The starting design was a 94-residue minibinder against the enamine deaminase RidA from Alphaproteobacteria. Nothing was tested at the bench: all structures and effects on binding here are computed predictions.

Target sequence: MIKRTGPYAGILHEVVEHNGVLYFGGMVADDLSLDMAGQARDVFRQADALLALHGSDRTRILSALVFLSDAALKQAFNEEWKRYFDAAHLPARAAVAISGLGEGVLLEIVFTAARA

Starting binder sequence: QSAYDKLAEFIKKYGFPEASARAMDSLLGAIKLLSPDLAEFVVNEVLKDPYKFSDEELEEKADELMPEGKKGRSFRILVLKIRQADEDEKERLQ

The binder's helix 2 lay against a helical stretch of the target that included R45 and A49. Its helix 4 met the target loop of P7, Y8 and A9, while the binder loop before helix 5 ran alongside the target's D30, D31 and L32. Helix 5 spanned these regions, reaching the target's D30, E14 and L53. Each mutant was made from the best design so far, the incumbent, and compared with it. All mutated positions are the binder's.

## Mutant 1: position 23

The mutation was A to G at position 23, in helix 2, where the alanine only grazed the target's D48 and A52. Against the target, it made for a better predicted binder, which became the incumbent.

The glycine grazed the same residues, and the binder's S26 gained contact with the target's A49. Removing the methyl group may have let the helix settle closer.

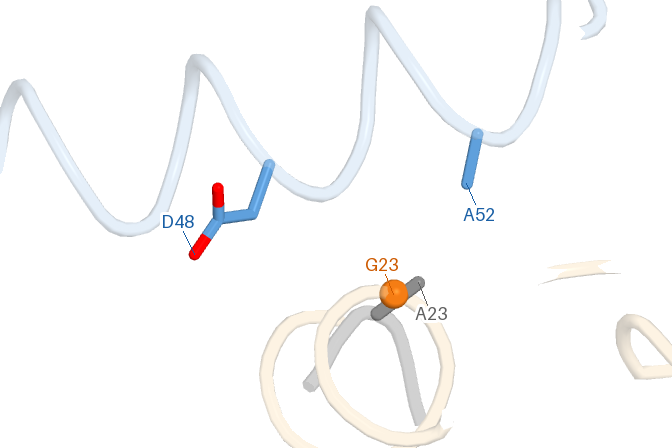
A to G at position 23 near the target's D48 and A52, with the old side chain gray, the new one orange and target residues blue. Throughout, dashed lines are the polar contacts of just the one model drawn; the description keeps to bonds found in a majority of the models.

## Mutant 2: position 71

K to G at position 71 changed a loop residue that lay against the target's D30 and L32 and shared a backbone hydrogen bond with D30. The modelled grip on the target loosened, so the lysine stayed.

Glycine kept only a faint contact with D30, and a new bond from the binder's R73 to the backbone of the target's G26 did not compensate. The lysine probably both supplied contact surface and steadied the loop.

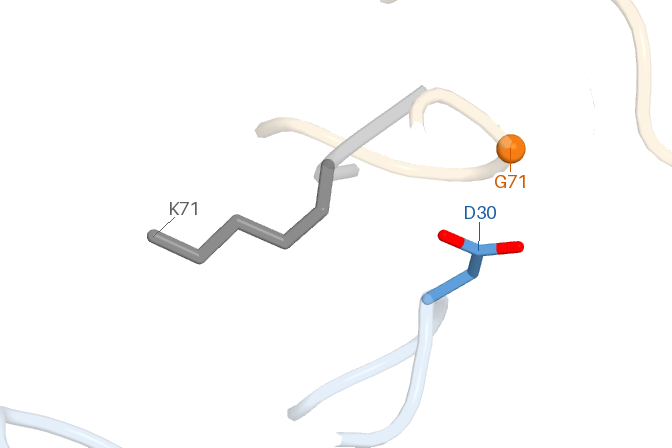
K to G at position 71 beside the target's D30, with the old binder laid onto the new pose.

## Mutant 3: position 76

R to Y at position 76, in helix 5, replaced an arginine that rested on the target's Y8 and formed a salt bridge with its E14. Bearing this mutation, the binder was predicted to bind much less strongly, and the incumbent stood.

No reliable bound arrangement emerged. Tyrosine might lie against another ring, but it offers the glutamate no positive charge, a likely reason for the drop.

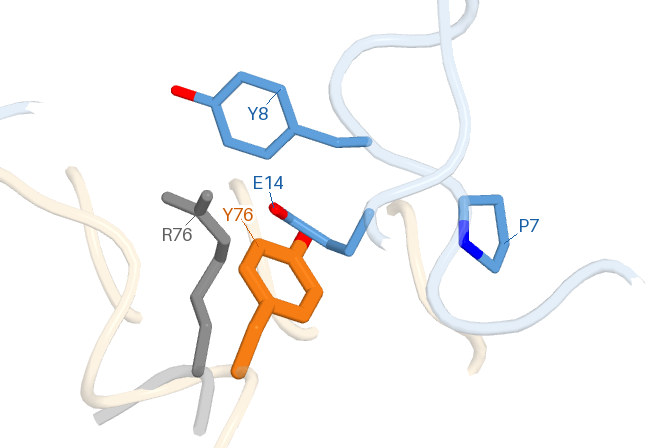
R to Y at position 76, with the target's P7, Y8 and E14.

## Mutant 4: position 55

D to F at position 55, in helix 4, altered a residue that touched the target's P7. Had it been adopted, the target would be expected to be held far more weakly, so it was dropped.

The mutant could not be placed on the target with confidence. Aromatic rings often sit well against proline, but this site may not accommodate such bulk.

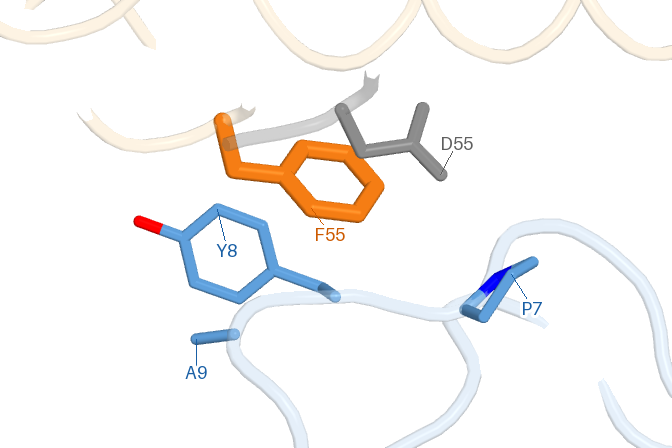
D to F at position 55, with the target's P7, Y8 and A9.

## Mutant 5: position 76

R to V at position 76 again replaced the arginine that contacted the target's Y8 and E14. In the prediction, this mutation strongly disfavored binding, and the arginine was retained.

The binding mode was uncertain here too. Small valine and large tyrosine both lack a charge, which suggests that the salt bridge mattered more than simply filling the space.

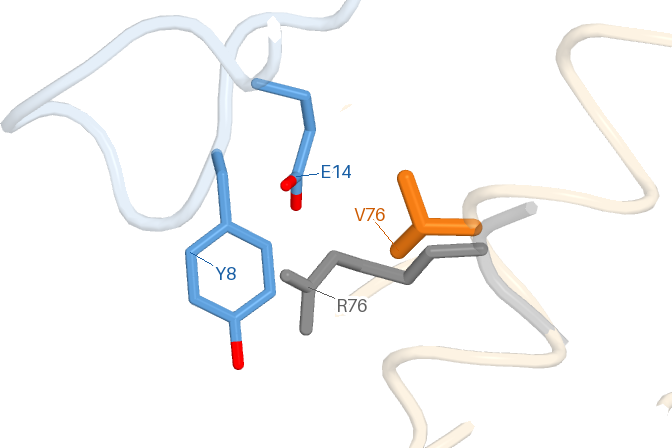
R to V at position 76, with the target's Y8 and E14.

## Mutant 6: position 27

L to N at position 27, in helix 2, changed a leucine that sat against the target's A49. It made for a far worse computed binder and was not carried forward.

There was no dependable model of the complex. An alanine side chain cannot hydrogen-bond, so the asparagine's amide would probably have been covered without gaining a partner.

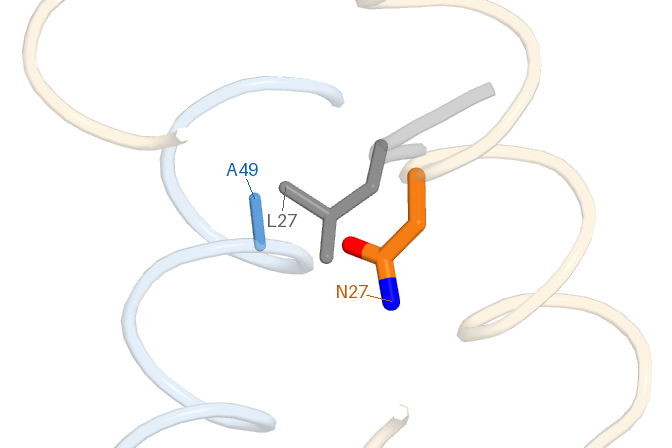
L to N at position 27, next to the target's A49.

## Mutant 7: position 84

Q to L at position 84, in helix 5, replaced a glutamine that hydrogen-bonded to the backbone of the target's L53. The mutant's predicted grip slackened, and the glutamine stayed.

Leucine only brushed L53. The binder's L80 picked up the target's T5 and L53, and its R73 bonded to the backbone of the target's G26, but these gains apparently did not cover the lost hydrogen bond. A hydrophobic target residue can still offer a polar contact through its backbone.

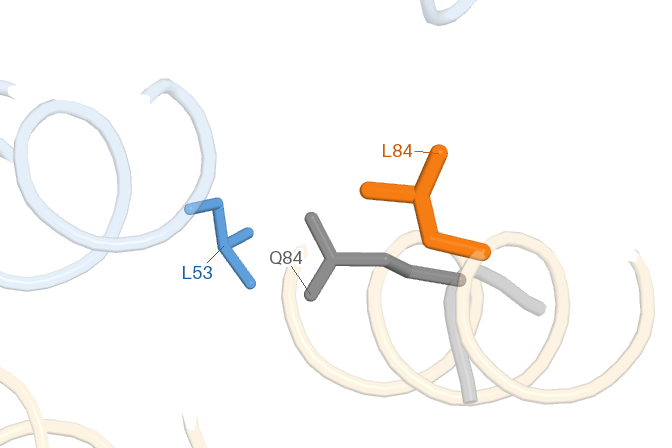
Q to L at position 84, beside the target's L53.

## Mutant 8: position 72

G to K at position 72 changed a loop residue whose backbone hydrogen-bonded to the target's D30. With this mutation, the binder was expected to bind far less strongly, and the incumbent remained.

Its position on the target was poorly defined. Although lysine complements aspartate in charge, the loop may need the close approach or unusual backbone angles that glycine allows.

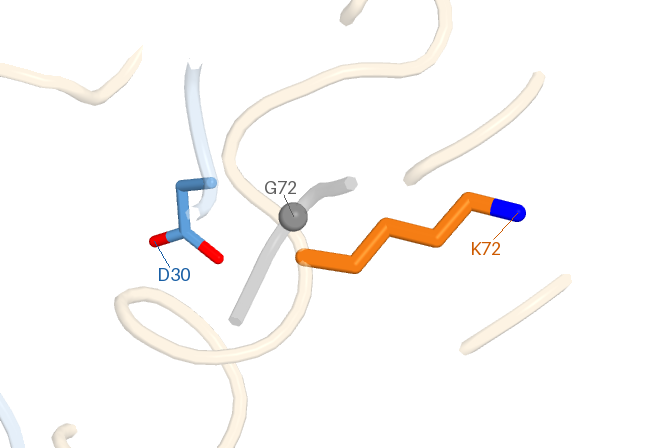
G to K at position 72, near the target's D30.

## Mutant 9: position 55

D to Y at position 55 again replaced the aspartate touching the target's P7. The model had the target held more weakly, so the mutation was set aside.

Tyrosine contacted the target's G6 as well as P7, and the binder's L80 reached the target's L53. However, the binder's R73 lost its contact and hydrogen bond with the target's V28, bonding to the backbone of the target's G26 instead. A large ring here may shift the binder, with the hydroxyl perhaps making tyrosine more tolerable than phenylalanine.

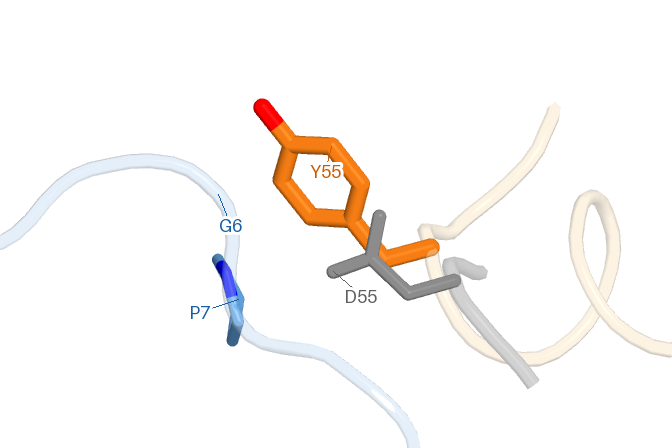
D to Y at position 55, with the target's G6 and P7.

## Mutant 10: position 69

G to L at position 69 altered a loop residue that shared a backbone hydrogen bond with the target's L32. This mutation was predicted to disfavor binding and was not kept.

The mutant had no trustworthy placement on the target. As at position 72, a side chain may have crowded the loop or restricted its shape.

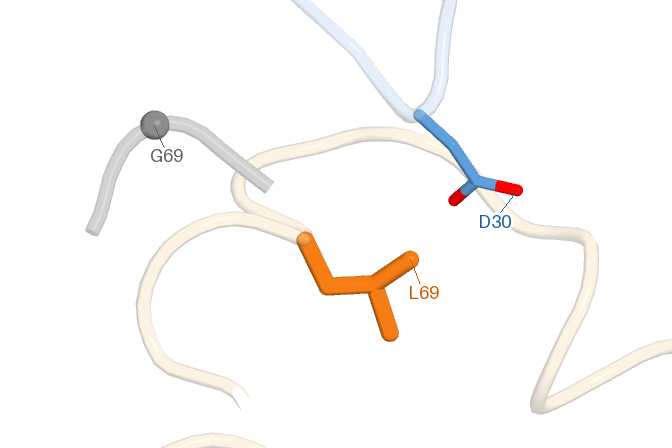
G to L at position 69 with the target's D30, the mutant laid onto the earlier design's pose.

## Mutant 11: positions 26 and 73

This mutant combined S to A at position 26 with R to N at position 73. The serine, in helix 2, touched the target's R45 and A49 and hydrogen-bonded to the R45 backbone. The arginine, in helix 5, formed a salt bridge with the target's E14 and had contacts and hydrogen bonds with its V28, D30 and Q46. Together the mutations made for a better predicted binder, and both entered the incumbent.

Alanine nestled against the target's R45, D48 and A49. Asparagine gave up E14 and Q46 but kept the bonds to the V28 backbone and to D30, adding a side-chain bond to D30. A snugger helix or a compact polar fit could explain the gain, but neither mutation was tried alone.

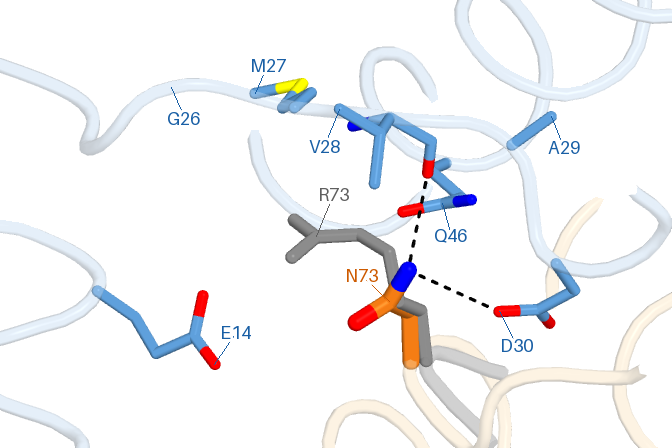
R to N at position 73, with the target's E14, G26, M27, V28, A29, D30 and Q46.

## Mutant 12: positions 33 and 55

L to K at position 33, in helix 2, came with D to M at position 55. The leucine had leaned on the target's D30 and the aspartate on its P7. The computed grip loosened greatly, and neither mutation was kept.

Neither new side chain stayed in touch with the target, though the binder's L80 gained the target's G6. Losing both contacts plausibly hurt, but the effects cannot be separated.

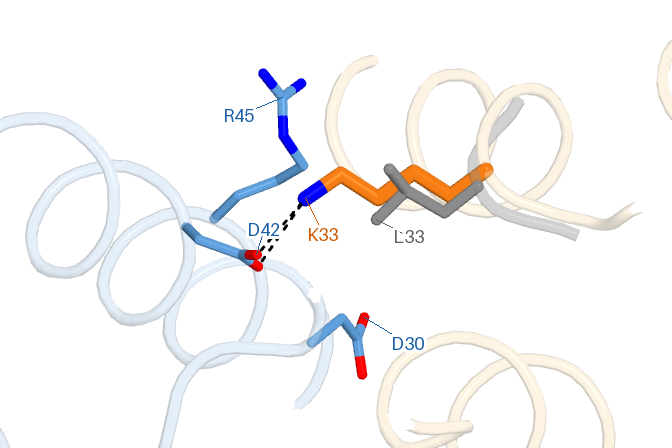
L to K at position 33, with the target's D30, D42 and R45.

## Mutant 13: position 73

N to M at position 73 replaced the asparagine that hydrogen-bonded to the target's D30 and V28 backbone. Bearing methionine, the binder was predicted to bind much less strongly, so asparagine stayed.

Methionine lay against the target's E14 and L50, and its backbone bonded to D30 and Q46, but the side-chain hydrogen bonds were gone. The binder's G69 also lost its bond to the target's L32, and K71 its side-chain contacts with D30 and L32. A polar group here, which both arginine and asparagine supplied, seems to help seat the neighboring loop.

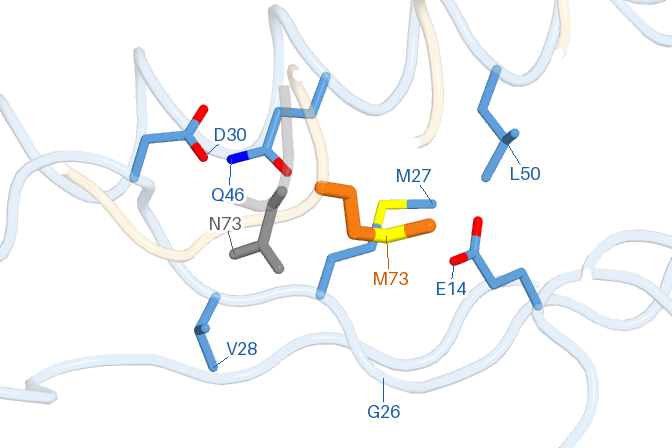
N to M at position 73, with the target's E14, G26, M27, V28, D30, Q46 and L50.

## Mutant 14: position 74

S to R at position 74, in helix 5, changed a serine that hydrogen-bonded to the target's D30 and R45. With arginine adopted, the target would be held far more weakly according to the model, so the incumbent stood.

No convincing complex was obtained. Arginine was probably too long for the serine's niche, and it may also have been repelled by R45.

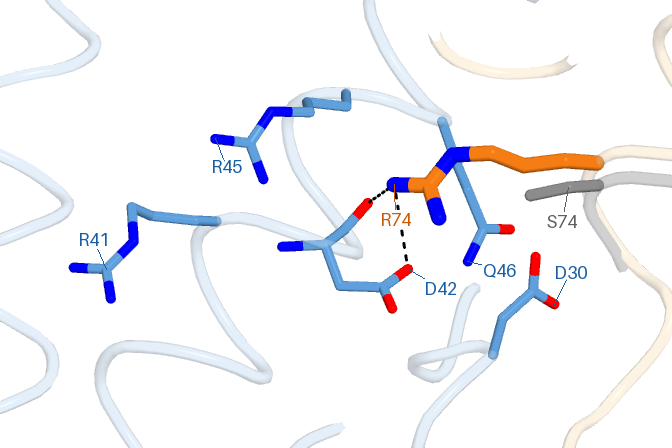
S to R at position 74, with the target's D30, R41, D42, R45 and Q46.

## Mutant 15: position 27

L to F at position 27 replaced the leucine resting on the target's A49. This mutation favored binding in the prediction and joined the incumbent.

The ring covered A49 and extended to the target's L53. The binder's L80 and Q84 also closed in on L53, and L80 reached the target's G6. Given the asparagine result, this patch appears to reward a large nonpolar side chain.

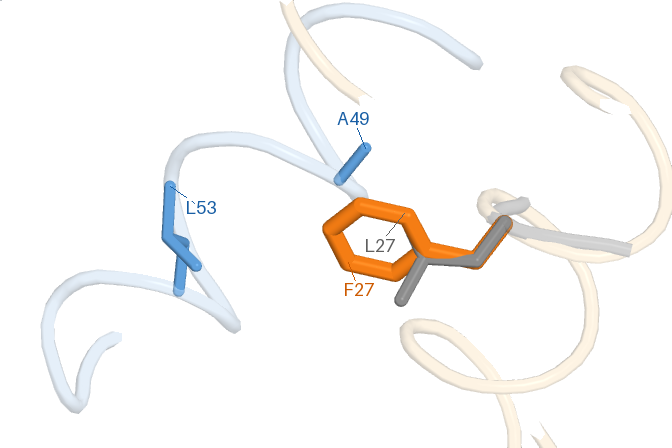
L to F at position 27, with the target's A49 and L53.

## Mutant 16: position 22

R to F at position 22, in helix 2, replaced an arginine that lay against the target's R58, close to its like charge. It made for an essentially unchanged predicted binder, and the incumbent was retained.

Phenylalanine kept the R58 contact without the charge. The repulsion may have been weak, or its removal offset by something the contacts do not reveal.

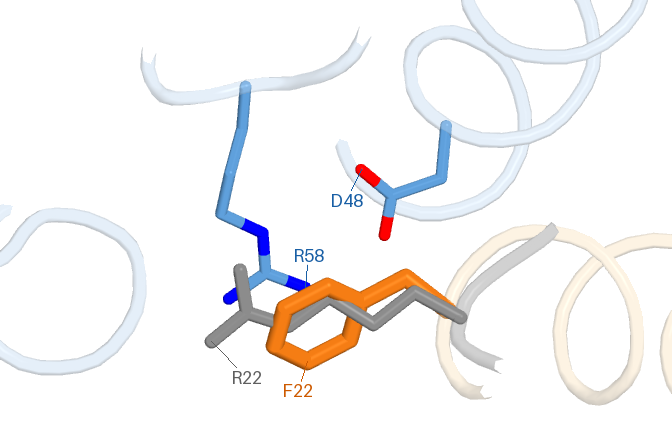
R to F at position 22, with the target's D48 and R58.

## The final design

Mutant 15 was the best design overall, predicted to bind far better than the start through a confidently modelled interface. It carried A to G at position 23, S to A at position 26, L to F at position 27 and R to N at position 73.

Final binder sequence: QSAYDKLAEFIKKYGFPEASARGMDAFLGAIKLLSPDLAEFVVNEVLKDPYKFSDEELEEKADELMPEGKKGNSFRILVLKIRQADEDEKERLQ

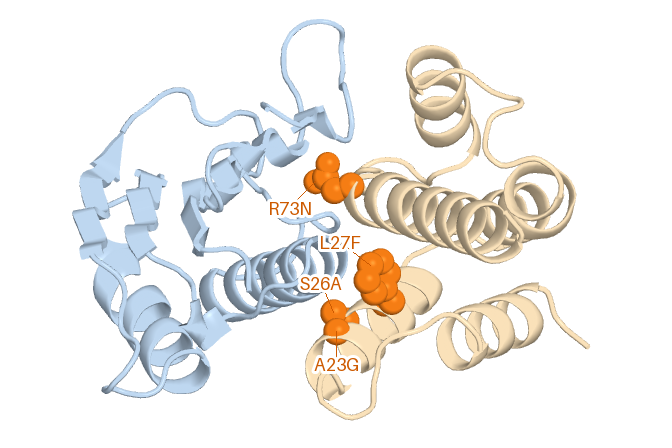
The whole final complex, with the target pale blue, the binder pale orange and the side chains that differ from the start as orange spheres.

## What the target wants

Around the target's D30, the predictions favor a closely fitted polar network. On the binder, that means glycines at positions 69 and 72, lysine at 71, a hydrogen-bonding side chain such as asparagine at 73, and a small serine at 74. They also favor the binder's R76 pairing with the target's E14, and its Q84 bonding to the backbone of the target's L53.

Along the target's helix, they favor a large hydrophobic side chain at binder position 27, covering A49 and L53, with glycine at 23. Alanine at 26 was favored only together with asparagine at 73, and position 22 accepted arginine or phenylalanine about equally.

They disfavor side chains on the loop glycines, aromatic rings at binder position 55, a polar residue at 27, methionine at 73, arginine at 74 and uncharged residues at 76. Trading a hydrogen bond or salt bridge for hydrophobic bulk repeatedly weakened predicted binding, whereas added bulk paid off against a target surface that was already nonpolar.